The target is a bacterial lactoylglutathione lyase: MTEQADLINKLGLDSPTQVCLVVRELEQAAQYYENVLGIGPFVFPKIHYKEITYLGQPSDGYWEMAFARMGPLELELSCPLQTPSIYEDFLNEHGEGLHHLGFDIDDLDATIAQAESLGIGVLMSGRTDQGGFAHLDTRKVGGTIFEAIQRPAPRV

The starting design is a 66-residue minibinder: SVLFRQLREFFDIVNDGDYTEAEMRAILDDLFDNGVSVEVTDEEEQKEIRKQMDKAFDKYLQYVLF

The site centres on the target's P41–K46 loop, flanked by a helix bearing E27 and strands bearing F67, R69 and E74. Binder helices 1 and 3 make most of the starting contacts. All structures and binding effects here are computed, not measured. Edits always name binder residues, and the baseline is the best design so far.

## Round 1: R8Y, E21K, A56L

R8 and E21 form salt bridges with target E27 and R155, while A56 grazes P41 and V43. The predicted effect is strongly negative. Both bridges vanish, L56 presses on the loop, and binder F4 loses most of its contacts. Lost charge pairing or crowding could be responsible.

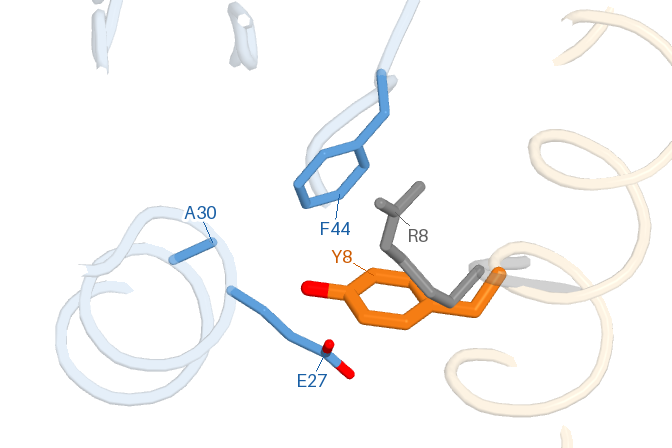
R8Y beside target E27, A30 and F44, with the old side chain gray, the new one orange and target residues blue. Throughout, dashed lines are the polar contacts of just the one model drawn; the text counts only contacts that most of the models share.

## Round 2: F11S, Q62Y, Y63E

F11 rests on target V43 and F44, Q62 brushes P152, and Y63 lies against V43, P45 and F67 while hydrogen-bonding to E74. The predicted effect is positive, and this becomes the baseline. S11 hydrogen-bonds to the F44 backbone, Y62 to D104 and R151, and E63 forms a salt bridge with R151. Together these polar contacts may outweigh placing E63 near the like-charged E74.

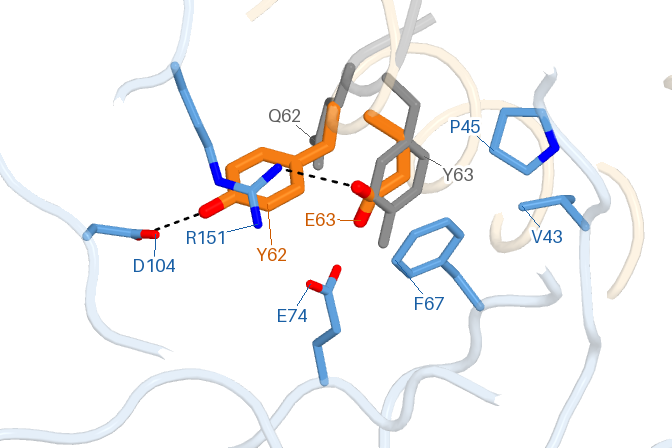
Y63E and Q62Y with target F67, E74, D104 and R151.

## Round 3: F4M, S11Y, Y62W, F66Y

F4 sits against target E27, A30, Q31 and F44, and F66 against P154. S11 and Y62 hold their new hydrogen bonds. The edits have a large negative predicted effect. The binder cannot be placed reliably, so the cause is unresolved.

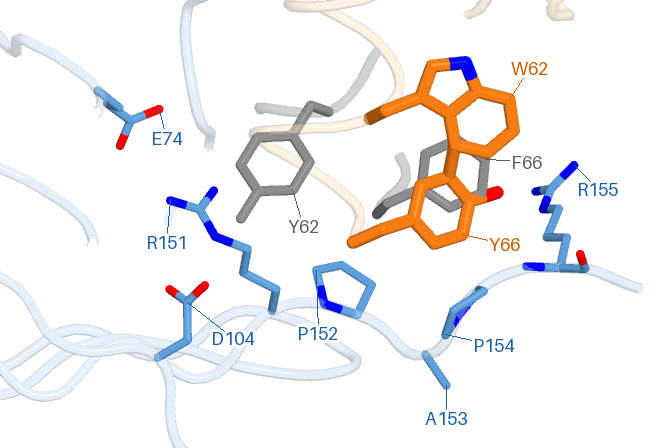
F66Y and Y62W near target D104, R151 and P154, with the variant overlaid on the earlier pose.

## Round 4: L7I, A56L, K59M, F66V

L7 and A56 touch target P41, F66 touches P154, and K59 lies along V43 and F67, pairing with E74. Again the predicted effect is strongly negative. No dependable pose emerges, though the recurrence of A56L hints that space near P41 is limited.

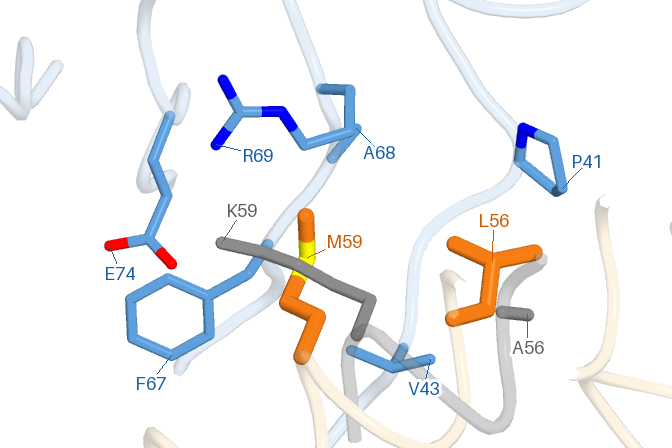
K59M and A56L with target P41, V43, F67 and E74.

## Round 5: K59Y, Y62F

K59 pairs with target E74, and Y62 hydrogen-bonds to D104 and R151. The predicted effect is negative. Y59 spreads across V43 and F67–R69 and hydrogen-bonds to E74, while F62 moves to P154 and R155. Losing the hydroxyl at 62 may contribute, but neither edit is isolated.

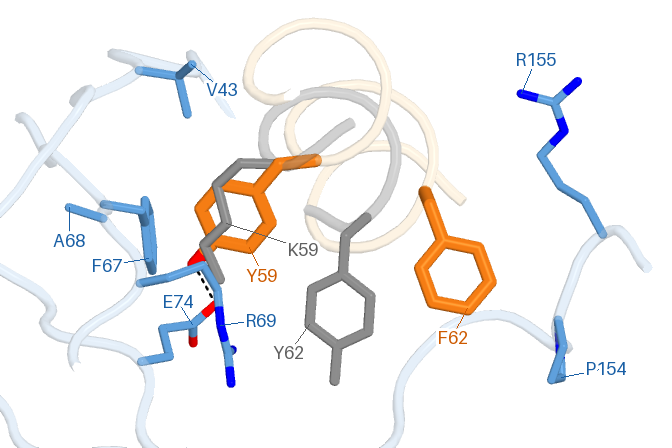
K59Y and Y62F with target F67, R69, E74, P154 and R155.

## Round 6: L3W, F4L, R8M

L3 skims target E34 and P41, F4 lies between the target helix and F44, and R8 pairs with E27. A large negative effect is predicted. The placement is uncertain; losing both the ring and the charge may loosen helix 1.

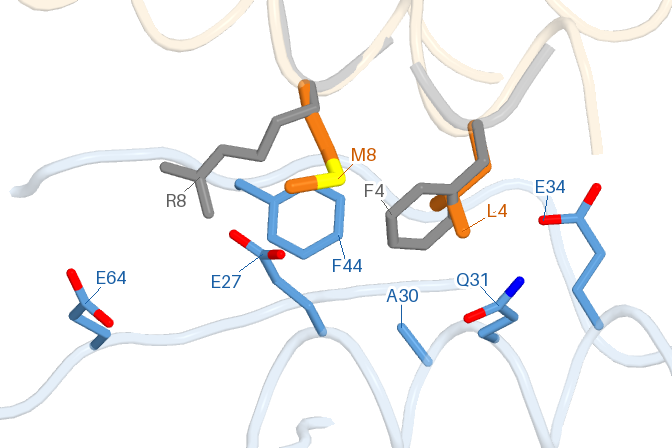
F4L and R8M with target E27, A30, Q31 and F44.

## Round 7: V14A, A22E, G35D, L65G

Of these residues only L65 reaches the target, lightly touching P152. The predicted effect is positive, and all four edits carry forward. The pose shifts: the G65 backbone hydrogen-bonds to target E74, E63 pairs with R69, and F66 reaches Q18 and I47, while Y62 leaves R151. Glycine may let the tail settle differently, although the other edits could act through the binder's fold.

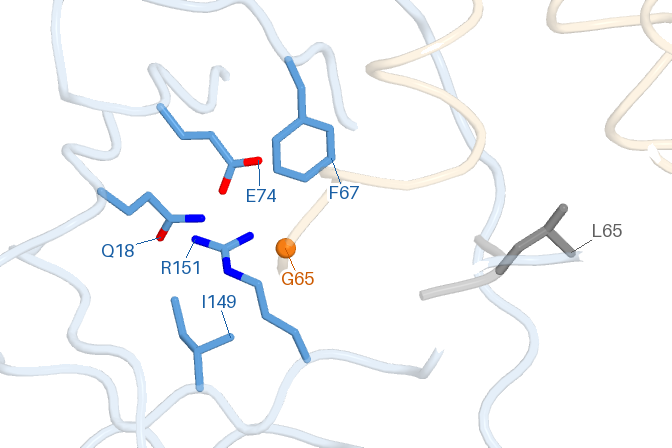
L65G near target Q18, E74 and R151, with the old binder overlaid on the new pose.

## Round 8: S11I, L61A

S11 hydrogen-bonds to the target's F44 backbone, and L61 makes a backbone-to-backbone bond with R155. The pair's predicted effect is strongly negative. No trustworthy pose results. Branched isoleucine lacks serine's hydroxyl and may fit poorly against the loop.

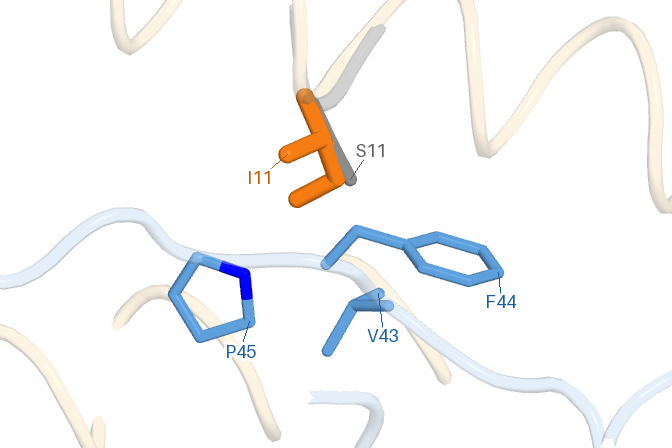
S11I beside target V43, F44 and P45, with the variant overlaid on the earlier pose.

## Round 9: S11E

S11 lies against target F44, bonded to its backbone. This edit alone has a large negative predicted effect. E11 keeps a backbone hydrogen bond and adds contact with V43, while binder F4 leaves A30. Holding a charge against this largely nonpolar loop is probably costly.

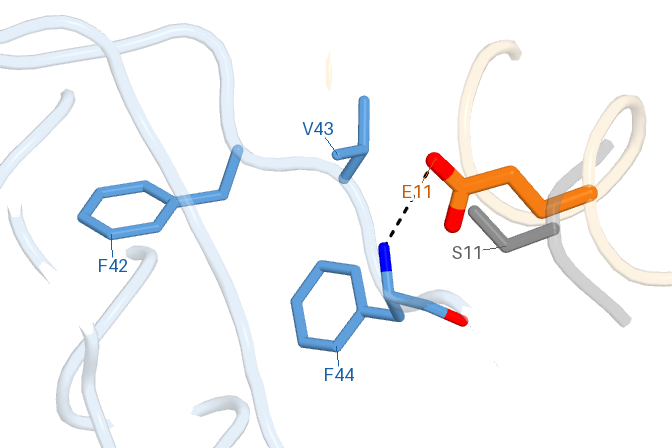
S11E with target F42, V43 and F44.

## Round 10: Y60E

Y60 covers target V43 and P45 and hydrogen-bonds to R155. The predicted effect is sharply negative. E60 retains only V43, and binder K59 loses V43 and F67. The ring likely provides nonpolar cover that a carboxylate cannot.

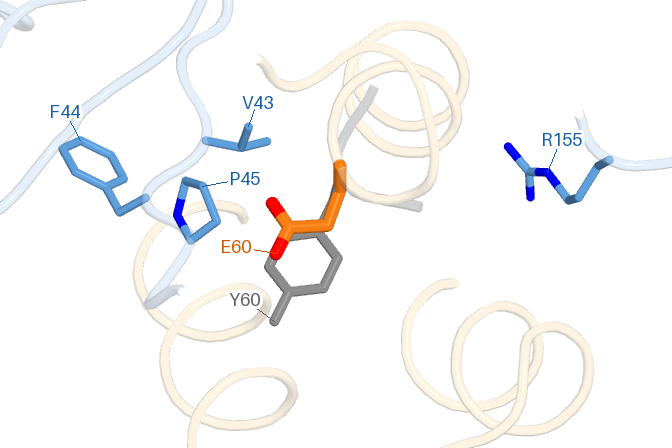
Y60E with target V43, P45 and R155.

## Round 11: L3Y, F4K, E21I, G65W

F4 rests on the target helix and F44, G65 bonds to E74, and L3 and E21 make only glancing contacts. The set is strongly negative in its predicted effect. The pose is unresolved; charge at 4 and bulk at 65 are both plausible causes.

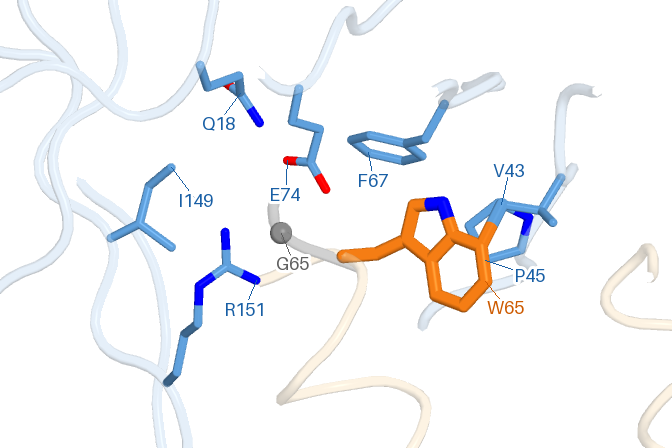
G65W with target Q18, F67, E74 and R151.

## Round 12: V2P, A56G

V2 has no stable target contact, and A56 touches target P41. A positive effect is predicted, and both edits join the baseline. P2 stays clear of the target, and G56 only grazes P41 and V43. The contacts do not explain the gain, though glycine may make room for the loop and proline may suit the start of helix 1.

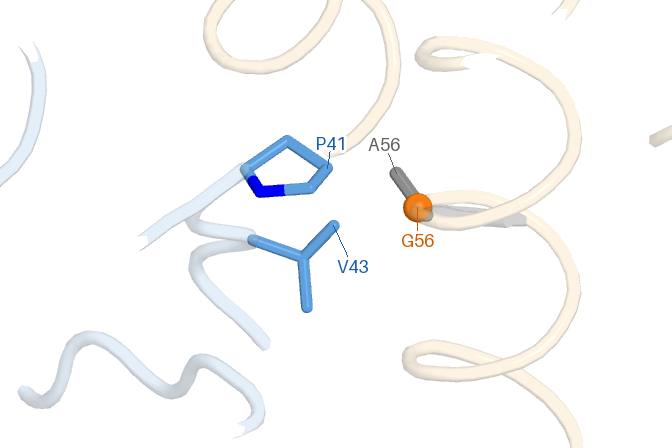
A56G beside target P41 and V43.

## Round 13: K55D, L61V, V64L, F66V

K55 and L61 touch the target lightly. V64 meets target P45, F67 and R151, and F66 nestles among I47, Y49, F133 and their neighbours. The predicted effect is neutral, so the baseline stands. L64 keeps P45 and F67, while V66 touches only P45, suggesting that F66's broad contact is dispensable.

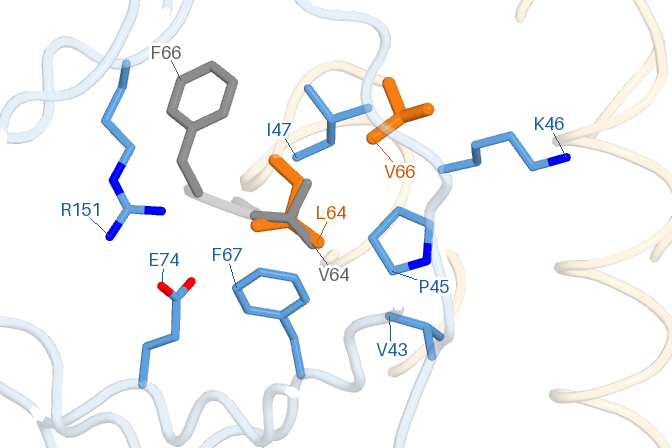
F66V and V64L near target P45, I47 and F67, with the old binder overlaid on the new pose.

## Round 14: K59L

K59 touches target V43 and forms a salt bridge with E74. The predicted effect is positive, making this the baseline. L59 lies across V43, F67, A68 and R69. The pose shifts, restoring Y62's hydrogen bonds to D104 and R151 while E63 leaves R69. Leucine probably suits this partly nonpolar patch and avoids placing a positive charge near R69.

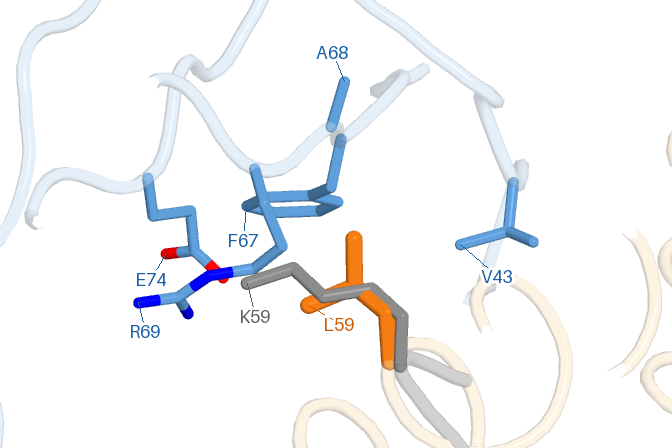
K59L with target V43, F67, A68, R69 and E74.

## Round 15: L7K, Q52E, G56V, E63D

L7, Q52 and G56 line the loop around target P41, while E63 touches P45 and F67 and pairs with R151. Together the edits have a large negative predicted effect. In a shifted pose, K7 trades the loop for a salt bridge with E34, E52 sits near that same acid, V56 meets P41, and the shorter D63 loses R151. Weakened nonpolar packing may be part of the cost.

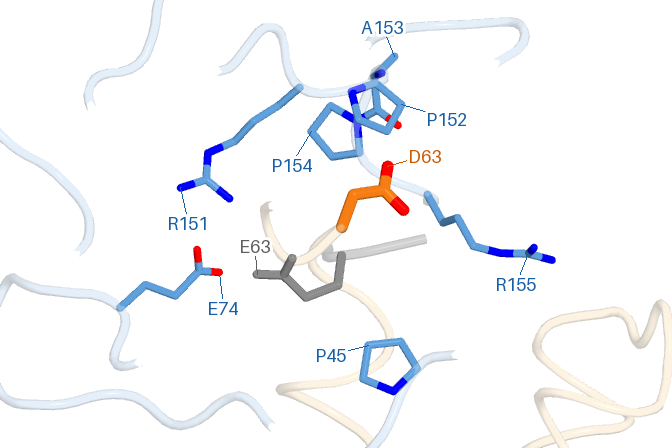
E63D with target P45, E74, R151 and P152.

## Round 16: S11Q, Q52L, L59E, Y62Q

S11 bonds to target F44, Q52 touches P41, L59 covers the V43–F67 patch, and Y62 bonds to D104 and R151. The predicted effect is heavily negative. Q11 bonds to the F42 and F44 backbones, but L52 and E59 make only faint contact and Q62 has no steady partner. Helix 3 appears to lose much of its grip.

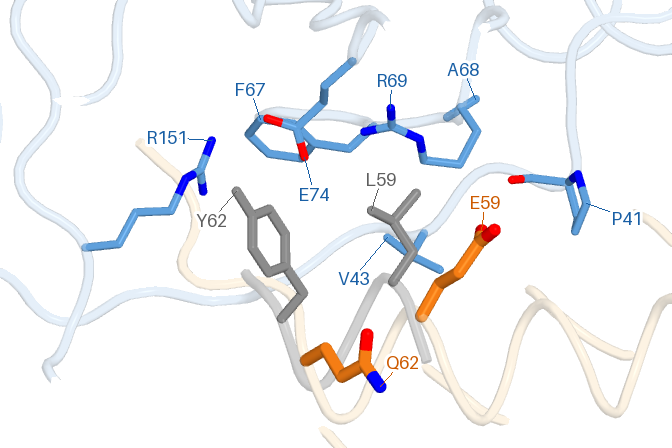
L59E and Y62Q with target V43, F67, R69 and R151.

## Round 17: S11E, Q52L, Y62K

S11, Q52 and Y62 again start from their contacts with target F44, P41, and D104 and R151, respectively. A strongly negative effect is predicted. K62 pairs with E74 but sits near R69 and R151, L52 only skims P41, and binder F4 loses E27 and A30. S11E, already costly alone, is the likeliest cause.

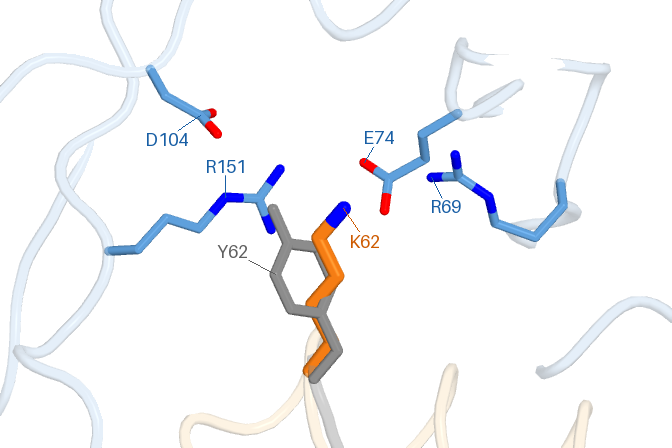
Y62K with target R69, E74, D104 and R151.

## Round 18: Q52L, Y62K, E63Q

Q52 touches target P41, Y62 bonds to D104 and R151, and E63 pairs with R151 close to E74. The predicted effect is neutral, and the baseline is retained. L52 keeps P41, K62 pairs with E74, and Q63 hydrogen-bonds to E74 and R151. Q52L and Y62K are tolerated here, which further implicates S11E in round 17, although E63Q may be compensating.

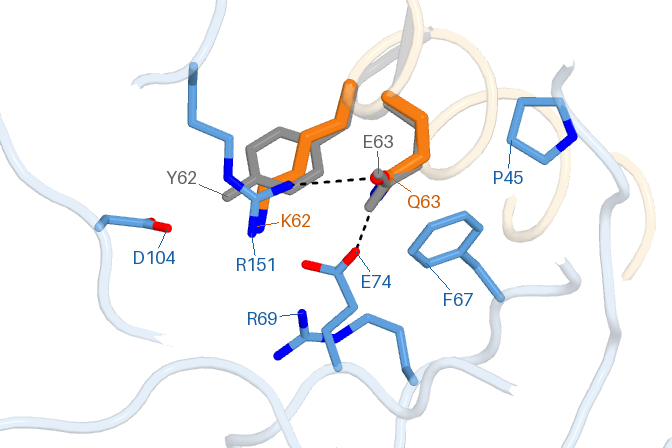
E63Q and Y62K with target R69, E74, D104 and R151.

## Final design

The best design comes from round 14 and carries V2P, F11S, V14A, A22E, G35D, A56G, K59L, Q62Y, Y63E and L65G. It is predicted to bind far better than the start, with a confidently modelled interface.

Its sequence is: SPLFRQLREFSDIANDGDYTEEEMRAILDDLFDNDVSVEVTDEEEQKEIRKQMDKGFDLYLYEVGF

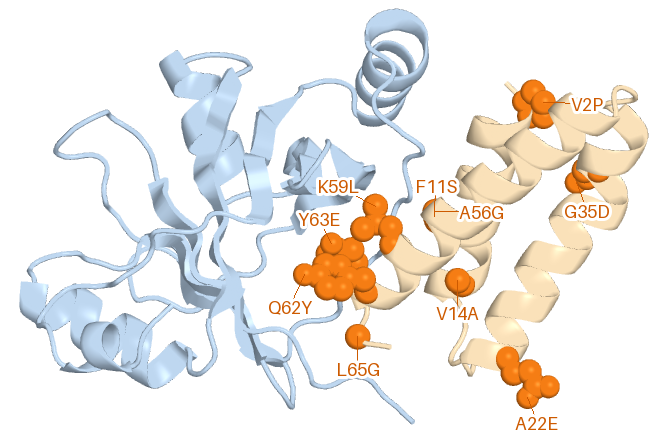
The final complex, with the target pale blue, the binder pale orange and side chains that differ from the start as orange spheres.

## What the target wants

The predictions favor nonpolar cover over the target's P41–P45 loop and neighbouring F67, supplied by binder L7, L59 and Y60. Single edits support leucine over lysine at 59 and tyrosine over glutamate at 60. Binder F4 and R8 rest on target F44, and every variant replacing either fares worse, though always alongside other edits.

The loop's exposed backbone accepts neutral polar partners, namely binder S11 and N15. Near target E74, D104 and R151, the predictions favor side chains able to make polar contacts at 62 and 63: tyrosine with glutamate, or about equally lysine with glutamine in a variant also carrying Q52L.

The clearest substitutions to avoid are glutamate at 11 and 60. On weaker evidence from combined edits, the predictions also favor keeping 56 and 65 small and keeping charge away from 4, 7 and 59.